User: How does an antibody grip a surface where an acidic loop lies beside exposed hydrophobic side chains and arginines? The target is a type II toxin-antitoxin system RelE/ParE family toxin from Actinomadura, possibly just one domain of it, and the binder is an Fv.

Target: MPRSVRWLAAAWDQLQELPTEMFKDAQRVAGGLMADPCPQDAEPDPEIPDTFIIRTKLIVLFYRLSADEIDIAGVWPDS

Starting Fv: VH: EVQLQQSGAELVKPGASVKLSCTASGFNLLFFRSHWVKQRPEQGLEWIGRIVPIFDDIKYDPKFQGKATITADTSSNSAYLQLSSLTSEDTAVYYCSRRDVISYREYWGQGTLVTVSA VL: DIQMTQSPSSLSASLGGKVTITCKASQDVKKVVAWYQHKPGKGPRLLIHYASKLQPGIPSRFSGSGSGRDYSFSISNLEPEDIATYYCLQYLNTSTFGGGTKLEIK

Predicted starting complex, target first:
Amino acid sequence: MPRSVRWLAAAWDQLQELPTEMFKDAQRVAGGLMADPCPQDAEPDPEIPDTFIIRTKLIVLFYRLSADEIDIAGVWPDS
Amino acid sequence: EVQLQQSGAELVKPGASVKLSCTASGFNLLFFRSHWVKQRPEQGLEWIGRIVPIFDDIKYDPKFQGKATITADTSSNSAYLQLSSLTSEDTAVYYCSRRDVISYREYWGQGTLVTVSA
Amino acid sequence: DIQMTQSPSSLSASLGGKVTITCKASQDVKKVVAWYQHKPGKGPRLLIHYASKLQPGIPSRFSGSGSGRDYSFSISNLEPEDIATYYCLQYLNTSTFGGGTKLEIK
């Protein structure tokens, strides 16, 4: 079954604080995970299984995969 | 240098329990890995376990399963280590640390001495 | 459980010199190895993570390398403040410290 994207509460709050271009980039990256949960630029977290970090020019996204969901646990400006 | 604030030294009797705390202001504990480390004299460092609060993901070294309980309270920005059924083997300095989930910057407390004495 | 075998257990070296400490993991730890400095009365200090990545503010005379099961840590241009005990740590899922290396400067 395809996974849905879920923004955990702390990550949702972080997203709402981002400037517009970073907000758009974060939504693009998070949305793309439904089609490709482990894109080439996702780095696995060594300590927590199925957990990844994606860095773009604008943002850093921290997320974990489960059977049914992609949990967005954090988002930050990448500067 | 930023330091985590650990609770004070403990003198306790065998068979009792103790709960140690590790607190910082200005850090959002949700985005850190919070670790506990034991050091007995002449024994080196032993990793006890860690918690990642955003996922409620807790891991222990098997040697501390049943001995140690690690918790976090994000509202007080505090992590805790509870040690149960204390024996002389539990006499040690206990350190807490927090490692940022993204940057891997790491902060340590100064340690809490626990002395188990009859 | 992953074991970390650290060698040597103690070292004595001269100011300005270079030392190398090794850790061998019981299985492939995929470069998920850190190196710590520990001085009495203080908490440990993270020097290097992911085998070779130096922490901000740590002098470049500290270095690390390795892959698979075999990891090395070196200090060049030894200074008096380098007197300490050094530990490797594997942190792949759970964590395990090596036995430590006590460094003295003669």
């Amino acid at each position: 079954m395809p996974r849905s994207v879920r923004w955990l509460a702390a990550a949702w709050d972080q997203l709402q604080e981002l400037p517009t271009e970073m907000f758009k980039d974060a939504q693009r990256v998070a949305g793309g995970l439904m089609a490709d949960p482990c894109p080439q630029d996702a780095e696995p977290d060594p300590e927590i299984p199925d957990t990844f970090i994606i860095r773009t020019k604008l943002i850093v996204l921290f997320y974990r995969l489960s059977a049914d969901e992609i949990d967005i646990a954090g988002v930050w400006p990448d500067s | 240098e930023v330091q985590l604030q650990q609770s004070g030294a403990e003198l306790v009797k065998p068979g009792a329990s103790v709960k140690l705390s590790c607190t910082a202001s200005g850090f959002n504990l949700l985005f850190f890995r919070s670790h506990w480390v034991k050091q007995r004299p002449e024994q080196g460092l032993e990793w006890i376990g860690r918690i990642v609060p955003i996922f409620d993901d807790i891991k222990y070294d098997p040697k501390f399963q049943g001995k140690a309980t690690i918790t976090a309270d994000t509202s007080s920005n505090s992590a805790y280590l509870q040690l149960s059924s204390l024996t002389s083997e539990d006499t040690a300095v206990y350190y807490c640390s927090r490692r940022d989930v993204i940057s891997y910057r790491e902060y340590w407390g100064q340690g809490t001495l626990v002395t188990v004495s009859a | 459980d992953i074991q970390m075998t650290q060698s040597p257990s103690s070292l004595s070296a001269s100011l300005g010199g270079k030392v190398t400490i090794t850790c061998k993991a019981s299985q492939d730890v995929k470069k998920v190895v850190a190196w710590y400095q520990h001085k009495p009365g203080k908490g440990p200090r993270l020097l290097i993570h992911y085998a070779s990545k130096l922490q901000p503010g740590i002098p470049s005379r500290f270095s690390g390398s390795g892959s698979g099961r075999d990891y090395s840590f070196s200090i060049s241009n030894l200074e008096p403040e380098d007197i300490a005990t050094y530990y490797c740590l594997q942190y792949l899922n759970t964590s395990t410290f090596g036995g430590g290396t006590k460094l003295e400067i003669k």

Reply: It has to cover nonpolar surface while giving nearby charges partners or access to water. The loop includes Asp45, Pro46, Glu47 and Ile48. The strands present Ile53, Arg55, Val60, Phe62, Arg64, Ala73 and Trp76, with Leu8 and the helical Ala10 and Gln14 completing the site.

Numbering is sequential along each chain. Binder residues carry VH or VL, and the other numbered residues are the target's. All structures and binding outcomes here are computed, not measured. Each mutant is built on and compared with the incumbent, the best design so far.

User: Valine in place of VH Ile102: good idea or bad idea for binding?

Reply: Good idea: predicted affinity rises, and this becomes the incumbent. Like isoleucine, valine nestles against Ile53, Val60, Phe62 and Trp76, with a backbone hydrogen bond to Arg55. VH Val101 now reaches Trp76 and VH Asp57 reaches Ile48, although VH Phe55 leaves Thr51. The shorter side chain may let its neighbours settle closer.

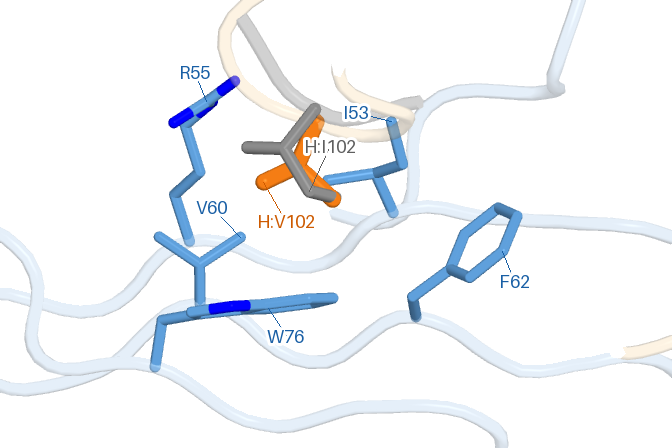
Valine in place of VH Ile102 beside Ile53, Arg55, Val60, Phe62 and Trp76, with the old side chain gray, the new one orange and target residues blue. Throughout, dashed lines are the polar contacts of just the one model drawn; the discussion ignores those that don't recur across predictions.

User: Would a mutant with phenylalanine in place of VL Tyr91 beat the incumbent?

Reply: Probably not; they are predicted to be even, so tyrosine stays. Either ring rests on Pro46 and Glu47, suggesting that the hydroxyl adds little.

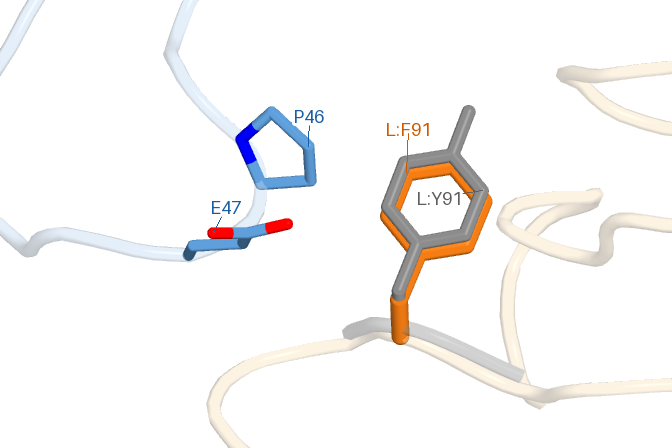
Phenylalanine in place of VL Tyr91, near Pro46 and Glu47.

User: Is it true that tryptophan in place of VL Tyr91 would leave binding unaffected?

Reply: Yes, essentially unaffected in the prediction, and the incumbent stands. The larger ring covers the same Pro46 and Glu47. VH Arg33 stops packing against Glu47 and VH Asp57 against Ile48, so those losses alone need not signal trouble.

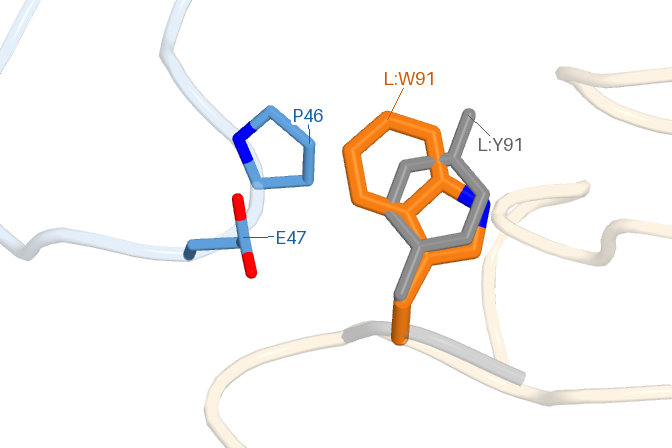
Tryptophan in place of VL Tyr91, near Pro46 and Glu47.

User: Is the interaction likely to be reinforced by aspartate in place of VH Val102?

Reply: No, it is predicted to be badly undermined. The backbone bond to Arg55 survives, but packing against Ile53, Val60, Phe62 and Trp76 disappears, and VH Phe31 also loses Trp76. A carboxylate is costly to strip of water and probably suits this oily patch poorly, even with an arginine nearby.

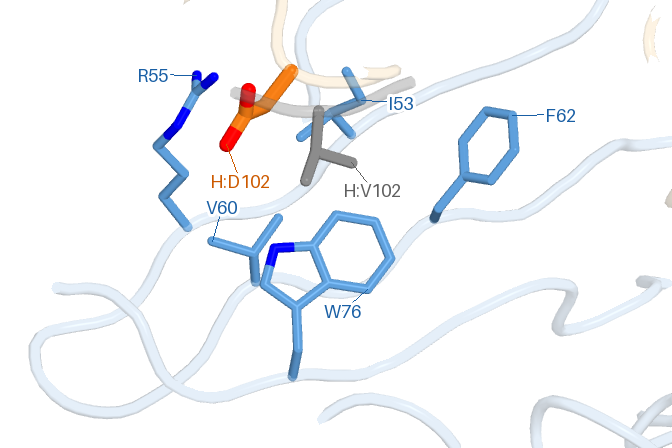
Aspartate in place of VH Val102, with Ile53, Arg55, Val60, Phe62 and Trp76.

User: Histidine in place of VH Tyr104, leucine in place of VL Tyr91 and phenylalanine in place of VL Leu92: good idea or bad?

Reply: Bad idea; predicted binding drops sharply. VL Leu91 keeps Glu47 but loses Pro46, VL Phe92 gives up Pro46 too, and VH His104 loses the tyrosine's faint touch on the target. VH Arg50 also loses its salt bridge and backbone hydrogen bond with Glu47. New contacts from VL Val32 and VL Tyr50 apparently cannot restore the hold on the loop, though no single substitution can be blamed.

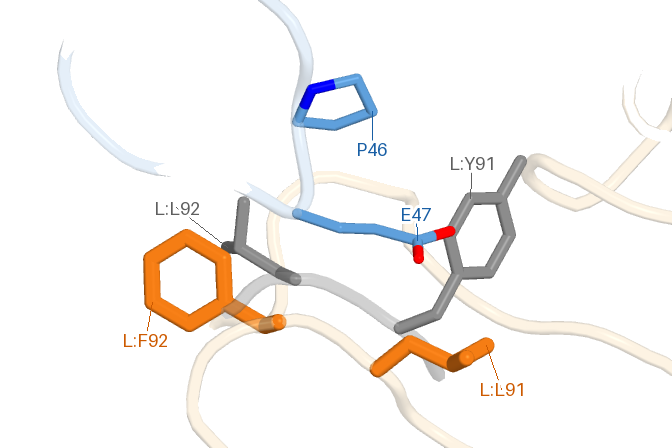
Leucine in place of VL Tyr91 and phenylalanine in place of VL Leu92, near Pro46 and Glu47.

User: Suppose we put glutamate in place of VH Ile54, glycine in place of VH Val101 and valine in place of VL Tyr91. Would that beat the incumbent?

Reply: Probably not; it is predicted to fall far short. VH Glu54 only grazes Leu8 and Ala73, where isoleucine packed. Glycine surrenders Phe62 and Trp76, and VL Val91 loses Pro46. VH Phe31 also trades Ala10 and Gln14 for Phe62. Nonpolar cover thins in several places at once, which plausibly explains the loss.

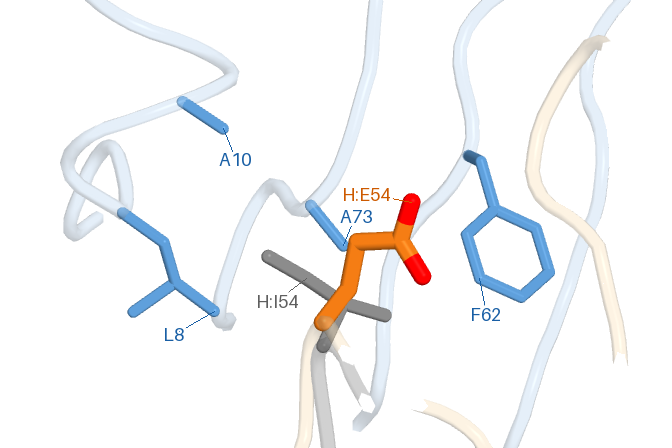
Glutamate in place of VH Ile54, with Leu8, Ala10, Phe62 and Ala73.

User: Would binding be unaffected by aspartate in place of VH Phe31, methionine in place of VH Arg50 and arginine in place of VL Leu92?

Reply: No, predicted binding drops steeply. Aspartate hydrogen-bonds to Gln14 and Trp76 but loses the ring's packing on Ala10 and Gln14. Methionine lies against Glu47 without arginine's salt bridge or backbone bond, and VL Arg92 only brushes Pro46. The new hydrogen bonds seem a poor exchange for these combined losses.

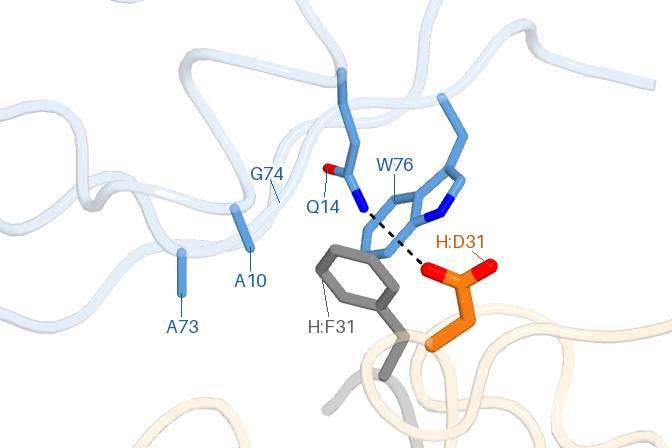
Aspartate in place of VH Phe31, with Ala10, Gln14 and Trp76.

User: Is histidine in place of VH Arg99 likely to strengthen the interaction?

Reply: No, it is expected to weaken it greatly. Arginine forms a salt bridge with Glu47, whereas histidine makes no lasting target contact. Shorter and mostly neutral, it probably lacks the reach and charge to serve that carboxylate.

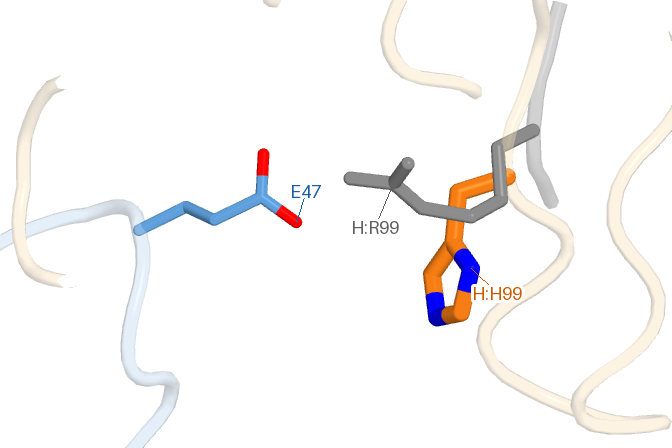
Histidine in place of VH Arg99, near Glu47.

User: What about tyrosine in place of VH Arg33: good idea or bad?

Reply: Bad idea; modelled binding falls a long way. Salt bridges to Asp45 and Glu47 give way to a hydrogen bond with Asp45 and packing along Asp45, Glu47 and Ile48. VH His35 gains a hydrogen bond to Glu47, but VH Val101 loses Trp76 and VH Val102 loses Ile53. In these surroundings, the ring apparently does not repay the lost charge pairing and looser packing.

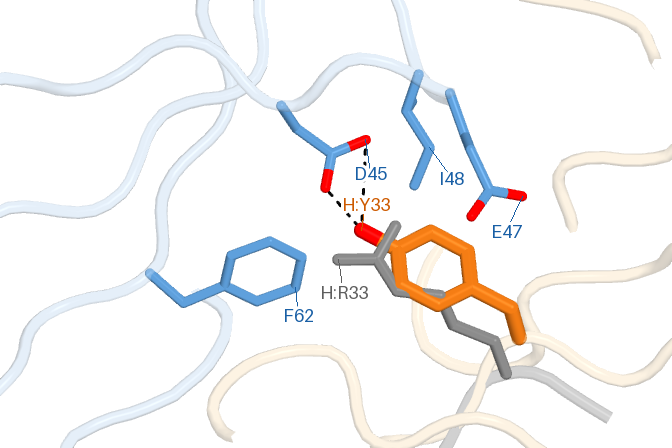
Tyrosine in place of VH Arg33, with Asp45, Glu47 and Ile48.

User: Would leucine in place of VH Phe31 outdo the incumbent?

Reply: Probably not; the prediction puts it far behind. Leucine keeps Trp76 but misses Ala10 and Gln14, while VH Val101 comes away from Phe62 and Trp76. Hydrophobicity alone seems insufficient: the broad ring spans from helix to strand, which neither leucine nor aspartate matches in packing.

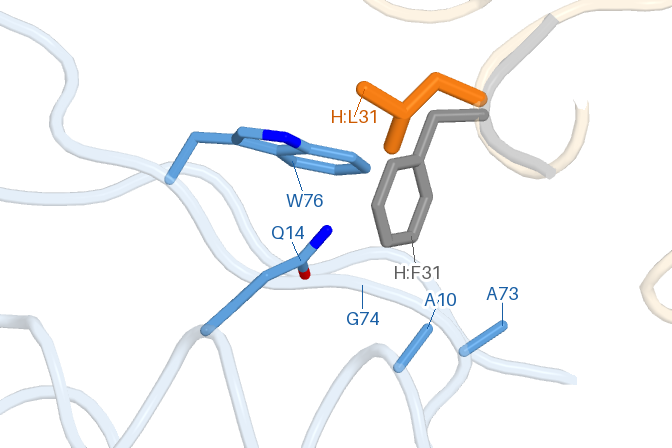
Leucine in place of VH Phe31, with Ala10, Gln14 and Trp76.

User: Is it true that valine in place of VH Ile54, with proline in place of VH Val102, would leave binding unchanged?

Reply: No, predicted binding drops. VH Val54 retains Ala73 but falls short of Leu8. Proline keeps Trp76 and the backbone bond to Arg55, yet loses Ile53, Val60 and Phe62. Both substitutions reduce nonpolar contact, so either could contribute.

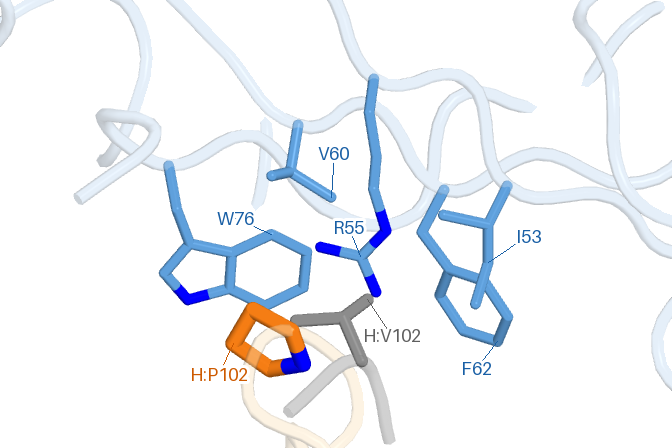
Proline in place of VH Val102, with Ile53, Arg55, Val60, Phe62 and Trp76.

User: Are histidine in place of VH Arg50 and serine in place of VH Tyr104 likely to reinforce the interaction?

Reply: No, they are predicted to undermine it. Histidine scarcely meets Glu47, where arginine made a salt bridge and a backbone hydrogen bond. Serine loses only glancing contacts with Asp45, Pro46 and Ile53. That points toward the arginine's loss, without isolating it.

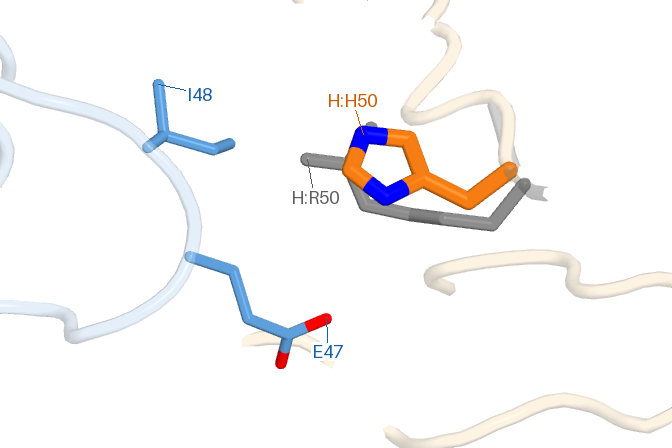
Histidine in place of VH Arg50, near Glu47 and Ile48.

User: Leucine in place of VH Phe55 and glycine in place of VL Asn93: good idea or bad?

Reply: Good idea; predicted affinity rises, and both pass into the new incumbent. Leucine gives up Leu8, keeps Phe62, Arg64 and Ala73, and adds a backbone hydrogen bond with Arg64. Glycine preserves the main-chain bond to Pro46, which needs no side chain. VH Leu30 gains Ala10, and VH Arg50 packs against Glu47. Less bulk may allow a closer fit, but the credit belongs to the pair.

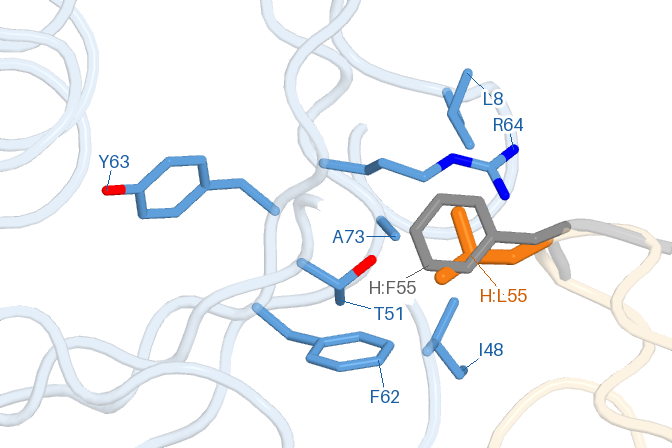
Leucine in place of VH Phe55, with Leu8, Phe62, Arg64 and Ala73.

User: Would phenylalanine in place of VH Arg33 beat this incumbent?

Reply: Probably not; it is predicted to trail far behind. The ring lies against Glu47 and Ile48, and VH Leu55 gains Ile48, but the salt bridges to Asp45 and Glu47 vanish. As with tyrosine, the added packing seems too little compensation when this is the only substitution.

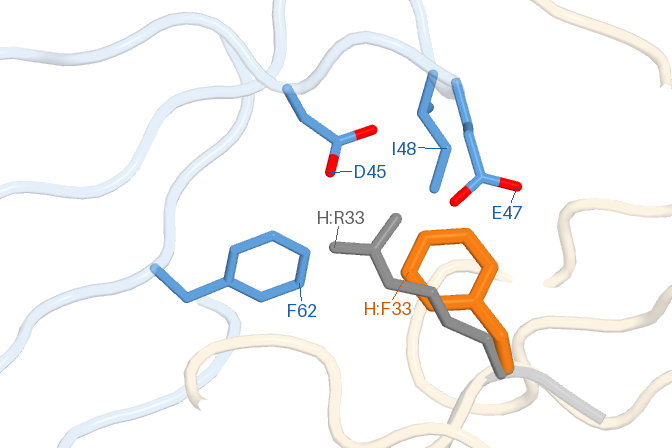
Phenylalanine in place of VH Arg33, with Asp45, Glu47 and Ile48.

User: Would glycine in place of VH Ile54 leave binding unaffected?

Reply: No, computed binding drops heavily. Packing against Leu8 and Ala73 dwindles to a graze, and the Fv shifts on the target. VH Phe32 moves onto Ile53, Phe62 and Trp76, while VH Leu30 and VH Phe31 leave the helix. Isoleucine probably helps set the binding orientation.

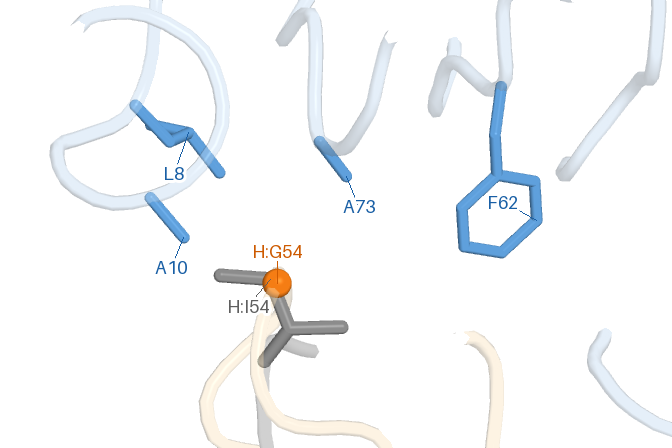
Glycine in place of VH Ile54, with Leu8, Ala10, Phe62 and Ala73.

User: Is the interaction likely to be reinforced by phenylalanine in place of VH Arg33, histidine in place of VH Asp100 and tryptophan in place of VH Tyr104?

Reply: Yes, it is predicted to be reinforced, and this mutant becomes the incumbent. Phenylalanine again trades salt bridges for packing on Glu47 and Ile48. Histidine rests against Trp76, where aspartate had no stable target contact, and tryptophan brushes Glu47 instead of Pro46. VH Arg50 even loses its salt bridge.

Since phenylalanine alone fares so poorly, one or both companions must change the balance. Perhaps removing VH Asp100 offsets the lost positive charge beside an acidic loop, but the contacts do not settle it.

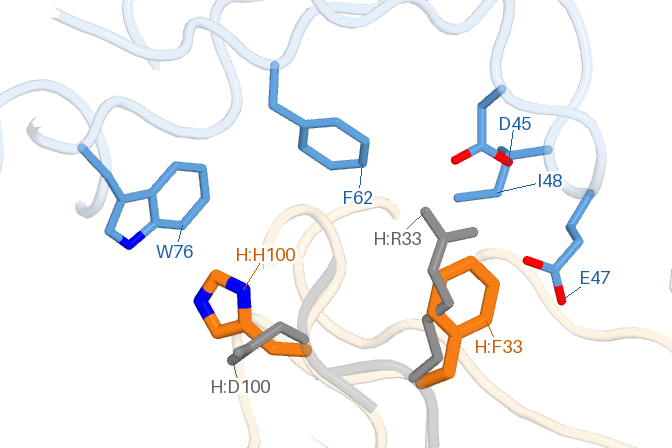
Phenylalanine in place of VH Arg33 and histidine in place of VH Asp100, with Asp45, Glu47, Ile48 and Trp76.

User: Tyrosine in place of VH Leu55 and leucine in place of VH His100: good idea or bad?

Reply: Bad idea; predicted binding drops sharply. Tyrosine keeps Phe62, Arg64 and Ala73, trades Ile48 for Leu8, and hydrogen-bonds to the backbones of Arg64 and Asp71. VH Leu100 still meets Trp76. These contacts do not explain so large a loss.

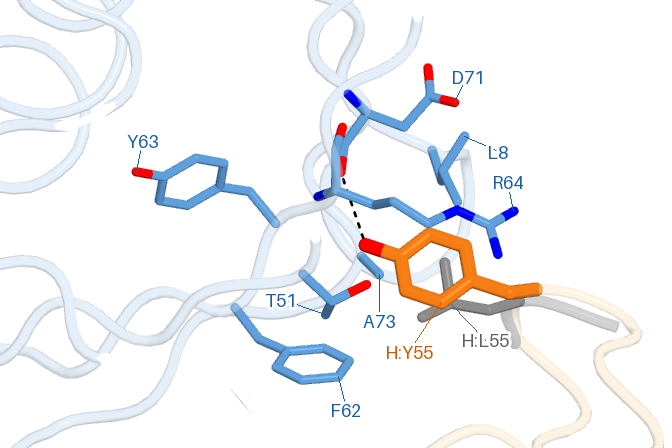
Tyrosine in place of VH Leu55, with Leu8, Phe62, Arg64, Asp71 and Ala73.

User: Which design comes out best overall?

Reply: The one carrying VH Phe33, Leu55, His100, Val102 and Trp104, plus VL Gly93. It is predicted to bind far better than the start, with a confidently modelled interface.

Final Fv: VH: EVQLQQSGAELVKPGASVKLSCTASGFNLLFFFSHWVKQRPEQGLEWIGRIVPILDDIKYDPKFQGKATITADTSSNSAYLQLSSLTSEDTAVYYCSRRHVVSWREYWGQGTLVTVSA VL: DIQMTQSPSSLSASLGGKVTITCKASQDVKKVVAWYQHKPGKGPRLLIHYASKLQPGIPSRFSGSGSGRDYSFSISNLEPEDIATYYCLQYLGTSTFGGGTKLEIK

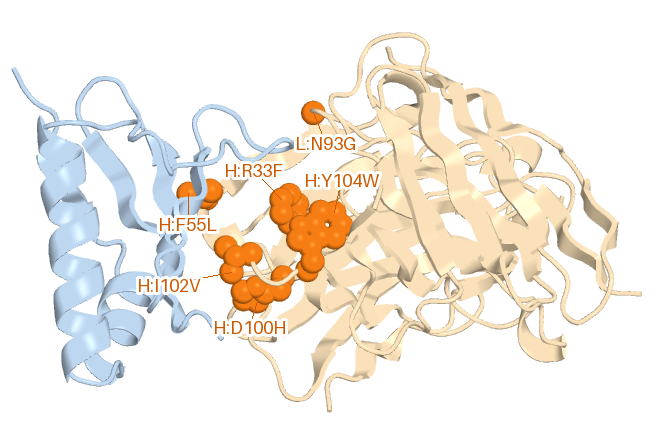
The final complex, with the target pale blue, the binder pale orange and side chains that differ from the start as orange spheres.

User: So what does this target want from a binder?

Reply: The predictions favor close nonpolar packing across the strands: valine at VH 102 against Ile53, Val60, Phe62 and Trp76, with VH Val101 alongside. They favor phenylalanine at VH 31 to span Ala10, Gln14 and Trp76, and isoleucine at VH 54 to cover Leu8 and Ala73. Leucine at VH 55 fits against Phe62 and Arg64, though its gain appears only together with VL Gly93.

At the acidic loop, they favor VH Arg99 pairing with Glu47, VH Arg50 bonding to its backbone, and an aromatic ring at VL 91 over Pro46. VH 33 depends on context: arginine beats either ring tried alone, while phenylalanine comes out ahead in company with VH His100 and VH Trp104.

They disfavor carboxylates on the nonpolar patches, trimming VH Phe31 or VH Ile54, and removing arginines from the loop without compensation. Extra hydrogen bonds alone are no promise of better predicted binding.